A helix-borne tyrosine on the target, Protein yippee-like from Bovidae, is surrounded by side chains from all three CDR loops of the starting nanobody.

Target sequence: VFRASAIKMGRIFLDHIGGTRLFSCANCDTILTNRSELISTRFTGATGRAFLFNKVVNLQYSEVQDRVMLTGRHMVRDVSCKNCNSKLGWIYEFATEDSQRYKEGRVILERALVRESEGFEEHVPSDNS

Starting nanobody: QVKLEESGGGLVQAGGSLRLSCAASERTFNDYLMAWFRQAPGAEREFVAVIGWNGRFTYYADSVKGRFTISRDNAKVTVYLQMNNLKREDTAVYFCAVLRDGGPSSPRDGVDYWGQGTQVTVSS

Predicted complex (target, then binder):
């Protein structure tokens, strides 16, 4: 397969994650993750519903922020699109409670801030609710 | 209205195995993180394991890693906990739970619904 080399000067190198059901930045369509990395659709962020993912690429991160929640202390970083700087969600860096540690290293992307591509071979499970 | 029903508990000798089941009443639970917790008499509930919506993501408490396996069957809206090489320390009431979503901007980040619990007793 022919592939033209990207011009390196003044450009951002983007990672490839693979998969057939992709999530991308709603502003610039940069690919971020795929549906097989989805852990839960039942989180909540500033814009409403949010998705927890095991692995997400093409992000940039804020400084660590300390937050106290009903389930204990968490440390998080805001995450933004590496290509266009649009805010997308946050990453969990640390949780004090054992029941919350599964989140460490995992990323929330807010539903309103990403676009899910339709699968080439599968339907999206959720209806337009 | 929303119900989680655990089953499969009982008395087992140390070194033995049990499989717990948690049937959920609503198909919407197929979209949720589901978890197992346990509580010994006089102790606080402690986390055991959690599983993501499609079964691929799992996470275990250190005390059960390598011995317990969480799984789910979304066609049956059921979550399982296979418990092998059971020890006296595993004696507890085991609870199925739906984990509440939450984030830095949400005041709730925990368990939305609990099952009734099923007793597991491991004898010497």
């Amino acid at each position: 397969v022919f592939r033209a080399s990207a011009i390196k000067m003044g450009r951002i190198f983007l990672d490839h994650i693979g998969g057939t059901r992709l999530f991308s930045c709603a502003n610039c369509d940069t690919i971020l993750t795929n549906r097989s990395e989805l852990i839960s659709t039942r989180f909540t962020g500033a814009t409403g519903r949010a998705f927890l993912f095991n692995k997400v690429v093409n992000l940039q991160y804020s400084e660590v922020q300390d937050r106290v929640m009903l389930t204990g202390r968490h440390m998080v970083r805001d995450v933004s699109c590496k290509n266009c700087n649009s805010k997308l969600g946050w990453i969990y860096e640390f949780a004090t409670e054992d029941s919350q540690r599964y989140k460490e290293g995992r990323v929330i992307l807010e539903r309103a801030l990403v676009r899910e591509s339709e699968g080439f071979e599968e339907h999206v499970p959720s209806d337009n609710s | 209205q929303v119900k989680l029903e655990e089953s499969g508990g009982g008395l087992v000798q140390a070194g033995g195995s049990l499989r717990l089941s948690c049937a959920a009443s609503e198909r919407t639970f197929n979209d949720y993180l589901m978890a197992w917790f346990r509580q010994a008499p006089g102790a606080e509930r402690e986390f055991v394991a959690v599983i993501g919506w499609n079964g691929r993501f799992t996470y275990y408490a250190d005390s059960v890693k390598g011995r317990f396996t969480i799984s789910r069957d979304n066609a049956k809206v059921t979550v399982y906990l296979q418990m092998n090489n059971l020890k006296r320390e595993d004696t507890a009431v085991y609870f199925c739970a739906v984990l509440r979503d939450g984030g830095p901007s949400s005041p709730r980040d925990g368990v939305d619904y609990w099952g009734q619990g099923t007793q597991v007793t491991v004898s010497s």

Every structure and binding outcome here comes from prediction, not measurement. Numbering is sequential along each chain. Substituted residues belong to the binder, and the residues they touch belong to the target. Each variant is compared with the template, the best design so far, and its substitutions carry forward only where stated.

## Variant 1

Problem: Tyr32 rests against Arg42, and Leu33 against Ile39, Ser40, Phe43 and Tyr102. Can you order arginine in place of both without worrying about losing binding?

Solution: No, predicted binding drops sharply, and no reliable pose emerges. Added positive charge may be unwelcome beside Arg42 and the largely hydrophobic patch.

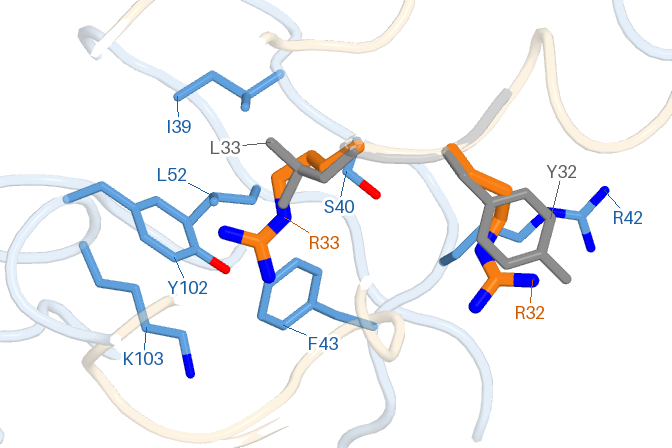
Arginine in place of Tyr32 and Leu33, overlaid on the template's pose near Arg42 and Tyr102, with old side chains gray, new ones orange and target residues blue. Here and below, any dashes link polar atoms that lie close in one sampled model; the text goes by what most predictions agree on, which may be fewer bonds.

## Variant 2

Problem: Asp31 forms a salt bridge with Arg42, while Tyr59 lies against Arg101 and Tyr102. How do lysine in place of Asp31 and aspartate in place of Tyr59 affect binding?

Solution: Negatively, by a large predicted margin. The pose is uncertain, but charge repulsion and lost aromatic packing are plausible causes.

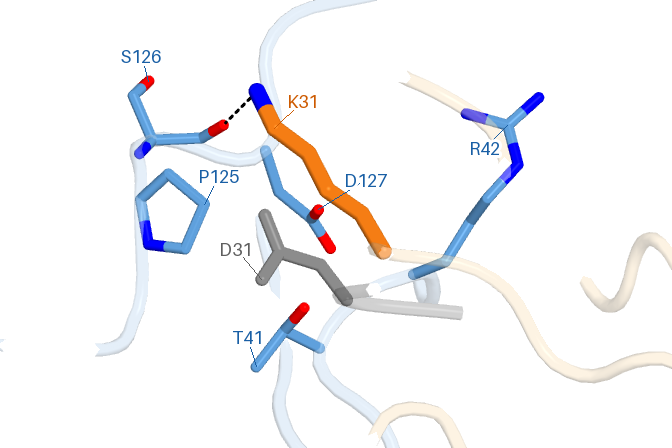
Lysine in place of Asp31, near target Thr41 and Arg42.

## Variant 3

Problem: Gly102 grazes Phe43, Thr44, Trp90 and Tyr92, and Pro107 brushes Leu70. Would you expect isoleucine in place of Gly102 and alanine in place of Pro107 to destabilise the complex?

Solution: Yes, destabilisation is predicted. Ile102 grazes only Phe43, and Ala107 has no lasting contact. A branched side chain may fit poorly where glycine sits.

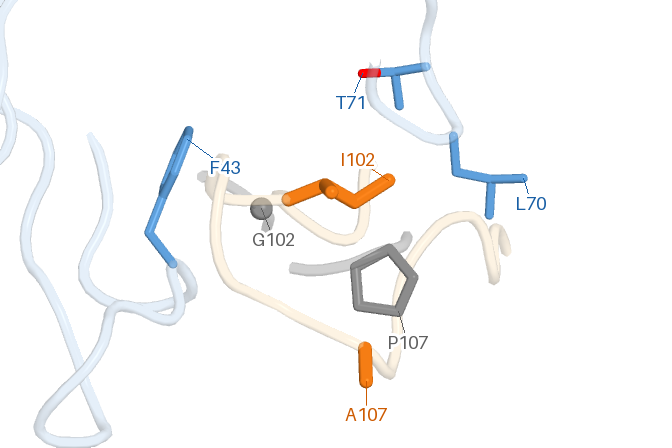
Isoleucine in place of Gly102 and alanine in place of Pro107, with target Phe43 and Leu70.

## Variant 4

Problem: Asp101 leans on Phe43, and Ser105 skims Gly45 and Ala46. Can you order tyrosine in place of Asp101 and leucine in place of Ser105 without risking binding?

Solution: No, binding is expected to fall steeply. The binder finds no convincing placement, perhaps because bulkier side chains crowd CDR3.

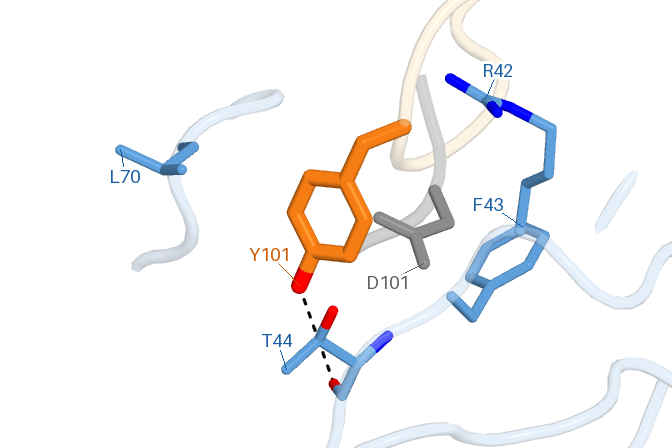
Tyrosine in place of Asp101, near target Arg42 and Phe43.

## Variant 5

Problem: Tyr59 meets Arg101 and Tyr102, while Gly102 lightly touches Phe43, Thr44, Trp90 and Tyr92. What is the effect of leucine in place of Tyr59 and serine in place of Gly102?

Solution: Strongly negative for predicted binding, with no dependable pose. Losing either the flat ring or glycine's flexibility could be responsible.

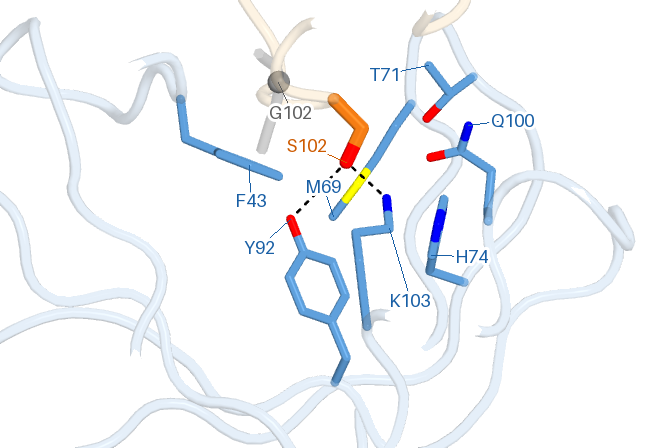
Serine in place of Gly102, near target Phe43 and Tyr92.

## Variant 6

Problem: In CDR2, Trp53 covers Arg35, Leu38 and Ile39, hydrogen bonding to the backbones of the last two. Phe57 contacts Ile39, Tyr102 and Arg106. Would phenylalanine in place of Trp53 and tryptophan in place of Phe57 destabilise the complex?

Solution: Yes, the modelled complex is less stable. Phe53 loses Arg35 and, lacking the indole NH, the hydrogen bond to Leu38. Trp57 trades Arg106 for packing and a hydrogen bond with target Asn54, apparently without compensating.

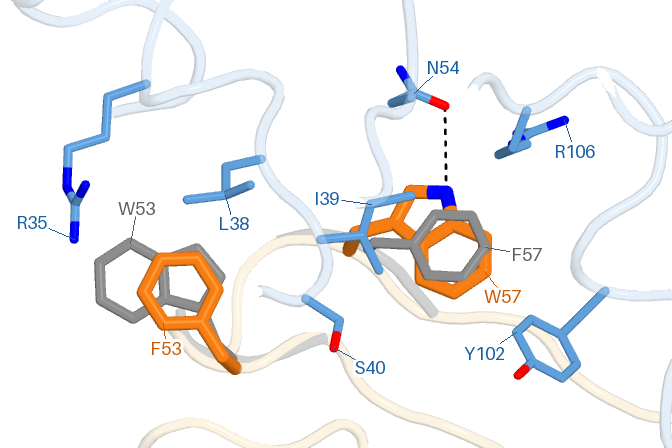
Phenylalanine in place of Trp53 and tryptophan in place of Phe57, with target Leu38, Ile39 and Asn54.

## Variant 7

Problem: Phe57 and Leu99 both press on Tyr102, with Phe57 also reaching Ile39 and Arg106. Can you order leucine in place of Phe57 and isoleucine in place of Leu99 without losing binding?

Solution: No, computed binding is much weaker, and the pose is unresolved. Packing around Tyr102 may depend on shape as well as hydrophobicity.

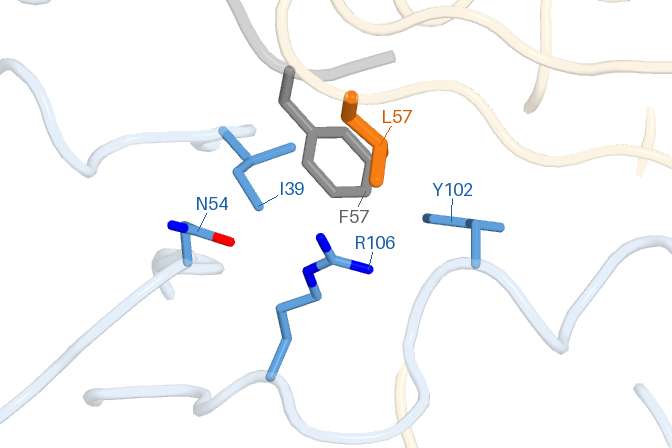
Leucine in place of Phe57, near target Ile39 and Tyr102.

## Variant 8

Problem: Tyr32 contacts Arg42, and Tyr59 contacts Arg101 and Tyr102. What is the effect of glutamine in place of Tyr32 and tryptophan in place of Tyr59?

Solution: Positive: predicted binding improves, and this becomes the template. Gln32 adds a hydrogen bond to Arg42 and Trp59 keeps both partners, although binder Leu33 loses Phe43. The new bond, the broader ring or both may help.

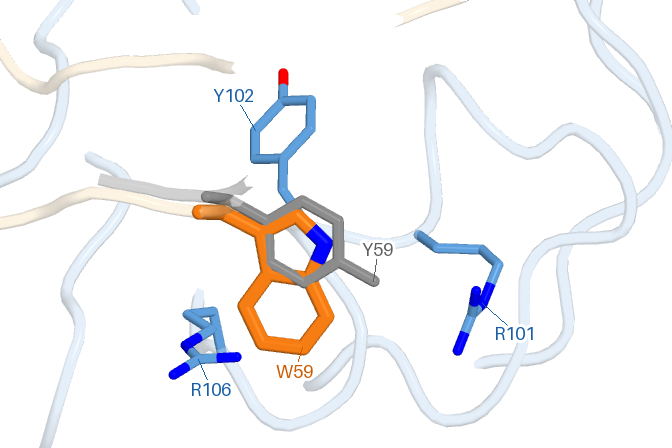
Tryptophan in place of Tyr59, beside target Arg101 and Tyr102.

## Variant 9

Problem: Asp101 now touches Phe43, forms a salt bridge with Lys103 and shares a backbone hydrogen bond with Arg42. Pro107 shares one with Leu70. Would asparagine in place of Asp101 and glycine in place of Pro107 destabilise the complex?

Solution: Yes, severe destabilisation is predicted. Asn101 keeps Phe43 and hydrogen bonds to Tyr102 and Lys103, while Gly107 loses steady contact. Neutral hydrogen bonds may be poor replacements for the salt bridge and backbone pairing.

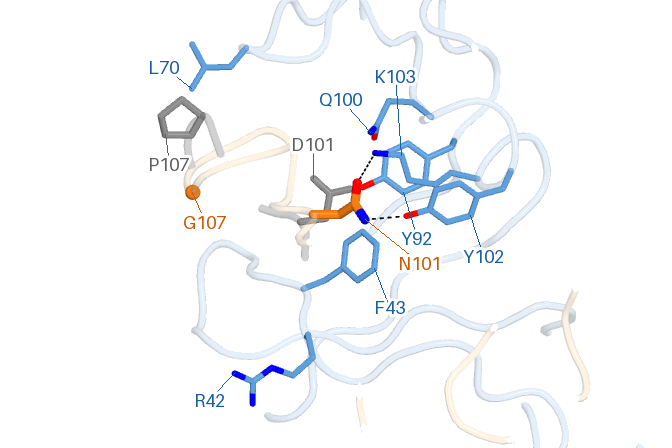
Asparagine in place of Asp101 and glycine in place of Pro107, with target Lys103 and Leu70.

## Variant 10

Problem: Leu33 sits against Ser40 and Tyr102, and Pro104 against Arg67 and Trp90. Can you order isoleucine in place of Leu33 and aspartate in place of Pro104 without sacrificing binding?

Solution: No, binding is expected to drop. Ile33 exchanges Ser40 for Ile39, Asp104 merely brushes Leu70, and binder Gly103 loses its backbone bond to Thr44. A shifted CDR3 may contribute.

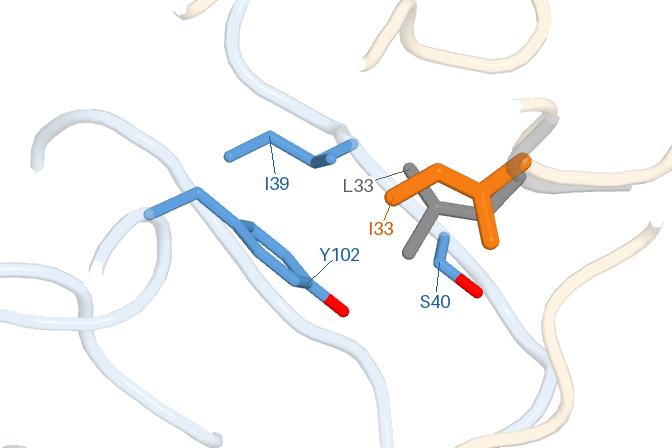
Isoleucine in place of Leu33, near target Ile39, Ser40 and Tyr102.

## Variant 11

Problem: Gly102 skims Thr44, Met69 and Tyr92, while Asp112 forms a salt bridge with Arg42. What is the effect of isoleucine in place of Gly102 and glycine in place of Asp112?

Solution: Negative for predicted binding. Ile102 only grazes Thr44 and Gly112 has no stable partner, though binder Pro104 gains Met69. The lost salt bridge or added bulk could explain the decline.

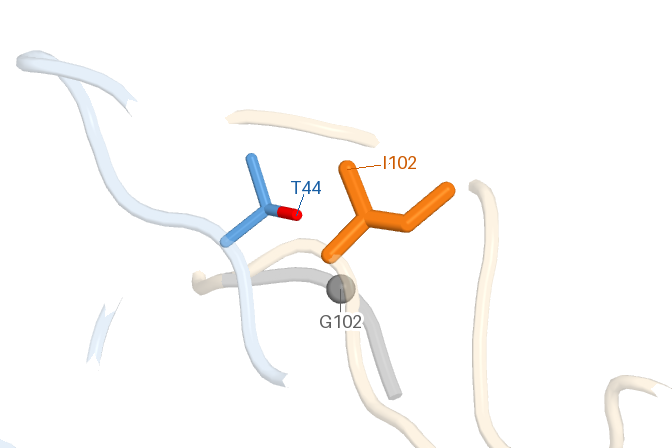
Isoleucine in place of Gly102, beside target Thr44.

## Variant 12

Problem: Binder Asn54 lightly touches Arg35, Ser36 and Leu38, while Asp101 engages Arg42, Phe43 and Lys103. Would methionine in place of both Asn54 and Asp101 destabilise the complex?

Solution: Yes, computed stability falls greatly, leaving no trustworthy pose. Methionine cannot form the salt bridge to Lys103, which is one likely cost.

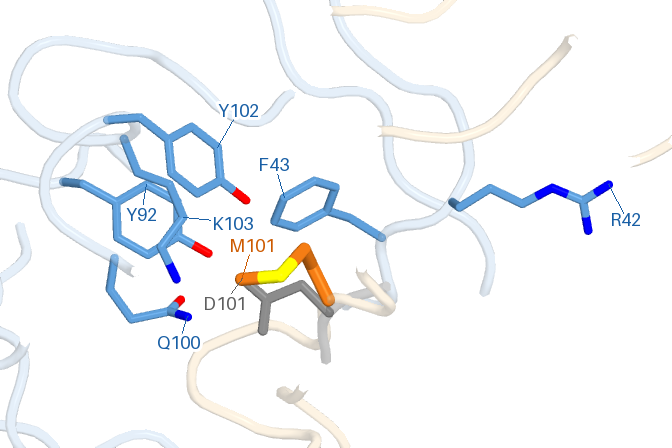
Methionine in place of Asp101, near target Phe43 and Lys103.

## Variant 13

Problem: Leu33 and Val50 both contact Tyr102, and Leu33 also meets Ser40. Can you order phenylalanine in place of Leu33 and asparagine in place of Val50 without worrying about binding?

Solution: No, a large loss is predicted, with no clear binding mode. Extra bulk or polarity may disrupt the hydrophobic packing around Tyr102.

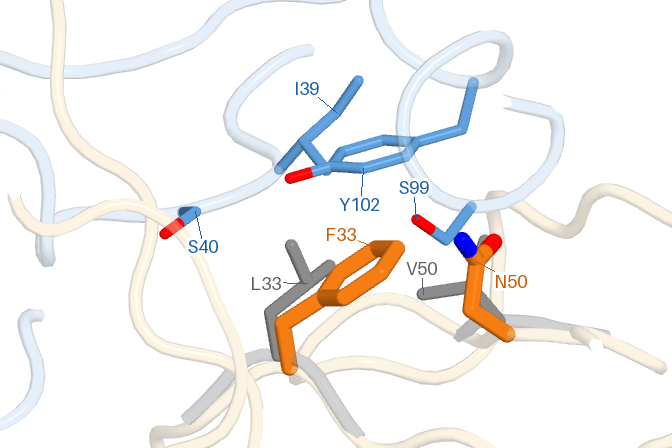
Phenylalanine in place of Leu33 and asparagine in place of Val50, near target Ser40 and Tyr102.

## Variant 14

Problem: Gly103 and Pro107 make backbone hydrogen bonds with Thr44 and Leu70, respectively. What is the effect of aspartate in place of Gly103 and leucine in place of Pro107?

Solution: Negative, according to the prediction. Leu107 rests on Leu70 and Asp103 brushes Thr44, but both backbone bonds disappear. Binder Asp101 also loses its salt bridge and Pro104 its Arg67 contact, suggesting that the loop rearranges.

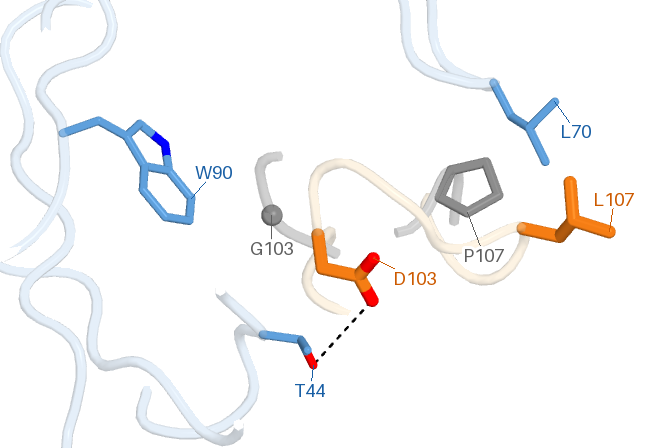
Aspartate in place of Gly103 and leucine in place of Pro107, with target Thr44 and Leu70.

## Variant 15

Problem: Arg56 lies against Ser36, and Pro107 bonds to the Leu70 backbone. Would you expect leucine in place of Arg56 and arginine in place of Pro107 to destabilise the complex?

Solution: No, stabilisation is predicted, and this becomes the template. Leu56 keeps Ser36, while Arg107 only skims Leu70 and Thr71. Binder Gly103 loses its Thr44 bond and Pro104 loses Arg67, so the contacts do not explain the gain.

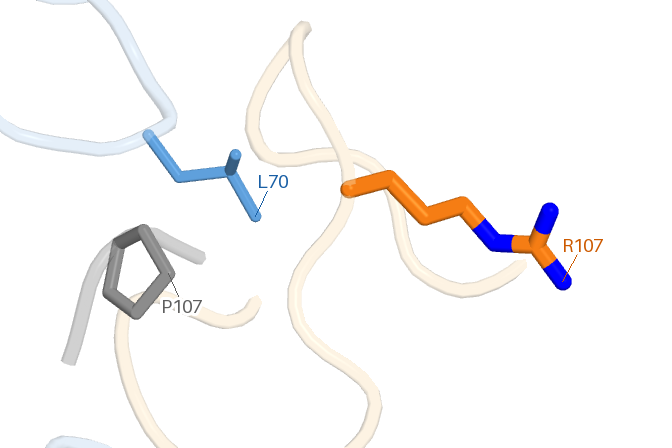
Arginine in place of Pro107 near target Leu70, with the earlier binder overlaid on the new pose.

## Variant 16

Problem: Binder Asn54 grazes Arg35, Ser36 and Leu38, and Arg108 grazes Leu70 and Thr71. Can you order isoleucine in place of Asn54 and lysine in place of Arg108 without losing binding?

Solution: No, predicted binding falls sharply. Ile54 settles against Ser36 and Lys108 keeps the same light contacts, offering no obvious cause. Position 54 may need a polar group.

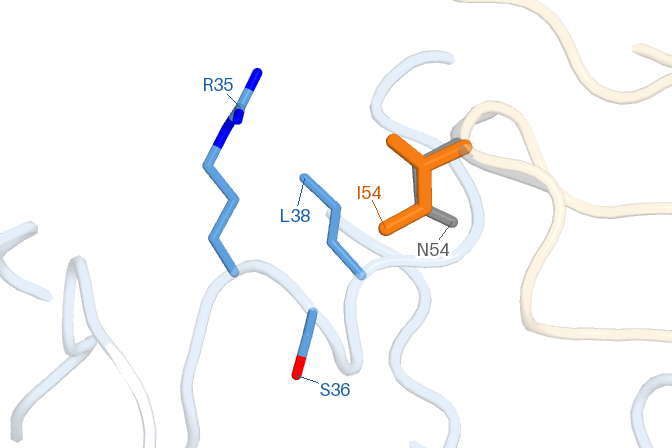
Isoleucine in place of Asn54, near target Arg35, Ser36 and Leu38.

## Variant 17

Problem: Neither Asn30 in CDR1 nor Ser105 in CDR3 consistently touches the target. What is the effect of serine in place of Asn30 and glycine in place of Ser105?

Solution: Positive for predicted binding, and both substitutions are kept. Neither new residue makes steady contact, but binder Arg108 now rests against Leu70. The benefit may come indirectly, through loop shape.

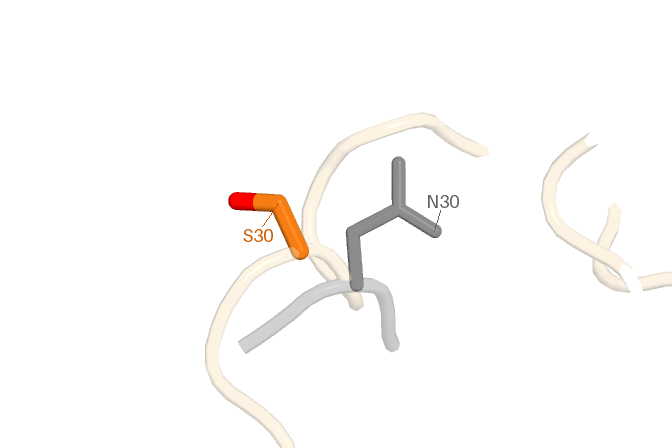
Serine in place of Asn30, with no target residue near enough to show.

## What the target favors

Variant 17 is the best design overall, with far better predicted binding than the start. It carries the substituted residues Ser30, Gln32, Leu56, Trp59, Gly105 and Arg107.

Final sequence: QVKLEESGGGLVQAGGSLRLSCAASERTFSDQLMAWFRQAPGAEREFVAVIGWNGLFTWYADSVKGRFTISRDNAKVTVYLQMNNLKREDTAVYFCAVLRDGGPGSRRDGVDYWGQGTQVTVSS

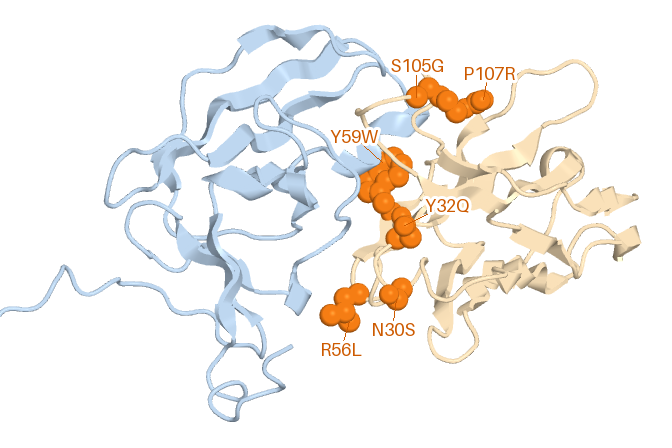
The final complex, with the target pale blue, the binder pale orange and side chains that differ from the start as orange spheres.

Because substitutions come in pairs, preferences at single positions are inferences. The predictions favor enclosing target Tyr102 with aliphatic Leu33, Val50 and Leu99 and aromatic Phe57 and Trp59. Nearby, binder Trp53 and Asn54 supply hydrogen bonds to the target backbone at Leu38 and Ser36, while neutral, polar Gln32 suits target Arg42.

In CDR3, they favor acidic Asp101 facing target Lys103, followed by Gly102 and Gly103, whose backbones bond to target Thr44. They disfavor new positive charge in CDR1 near Arg42, hydrophobic replacements for binder Asn54, removal of the Asp101 charge, side chains on those two glycines, and loss of aromatic or hydrophobic packing around target Tyr102.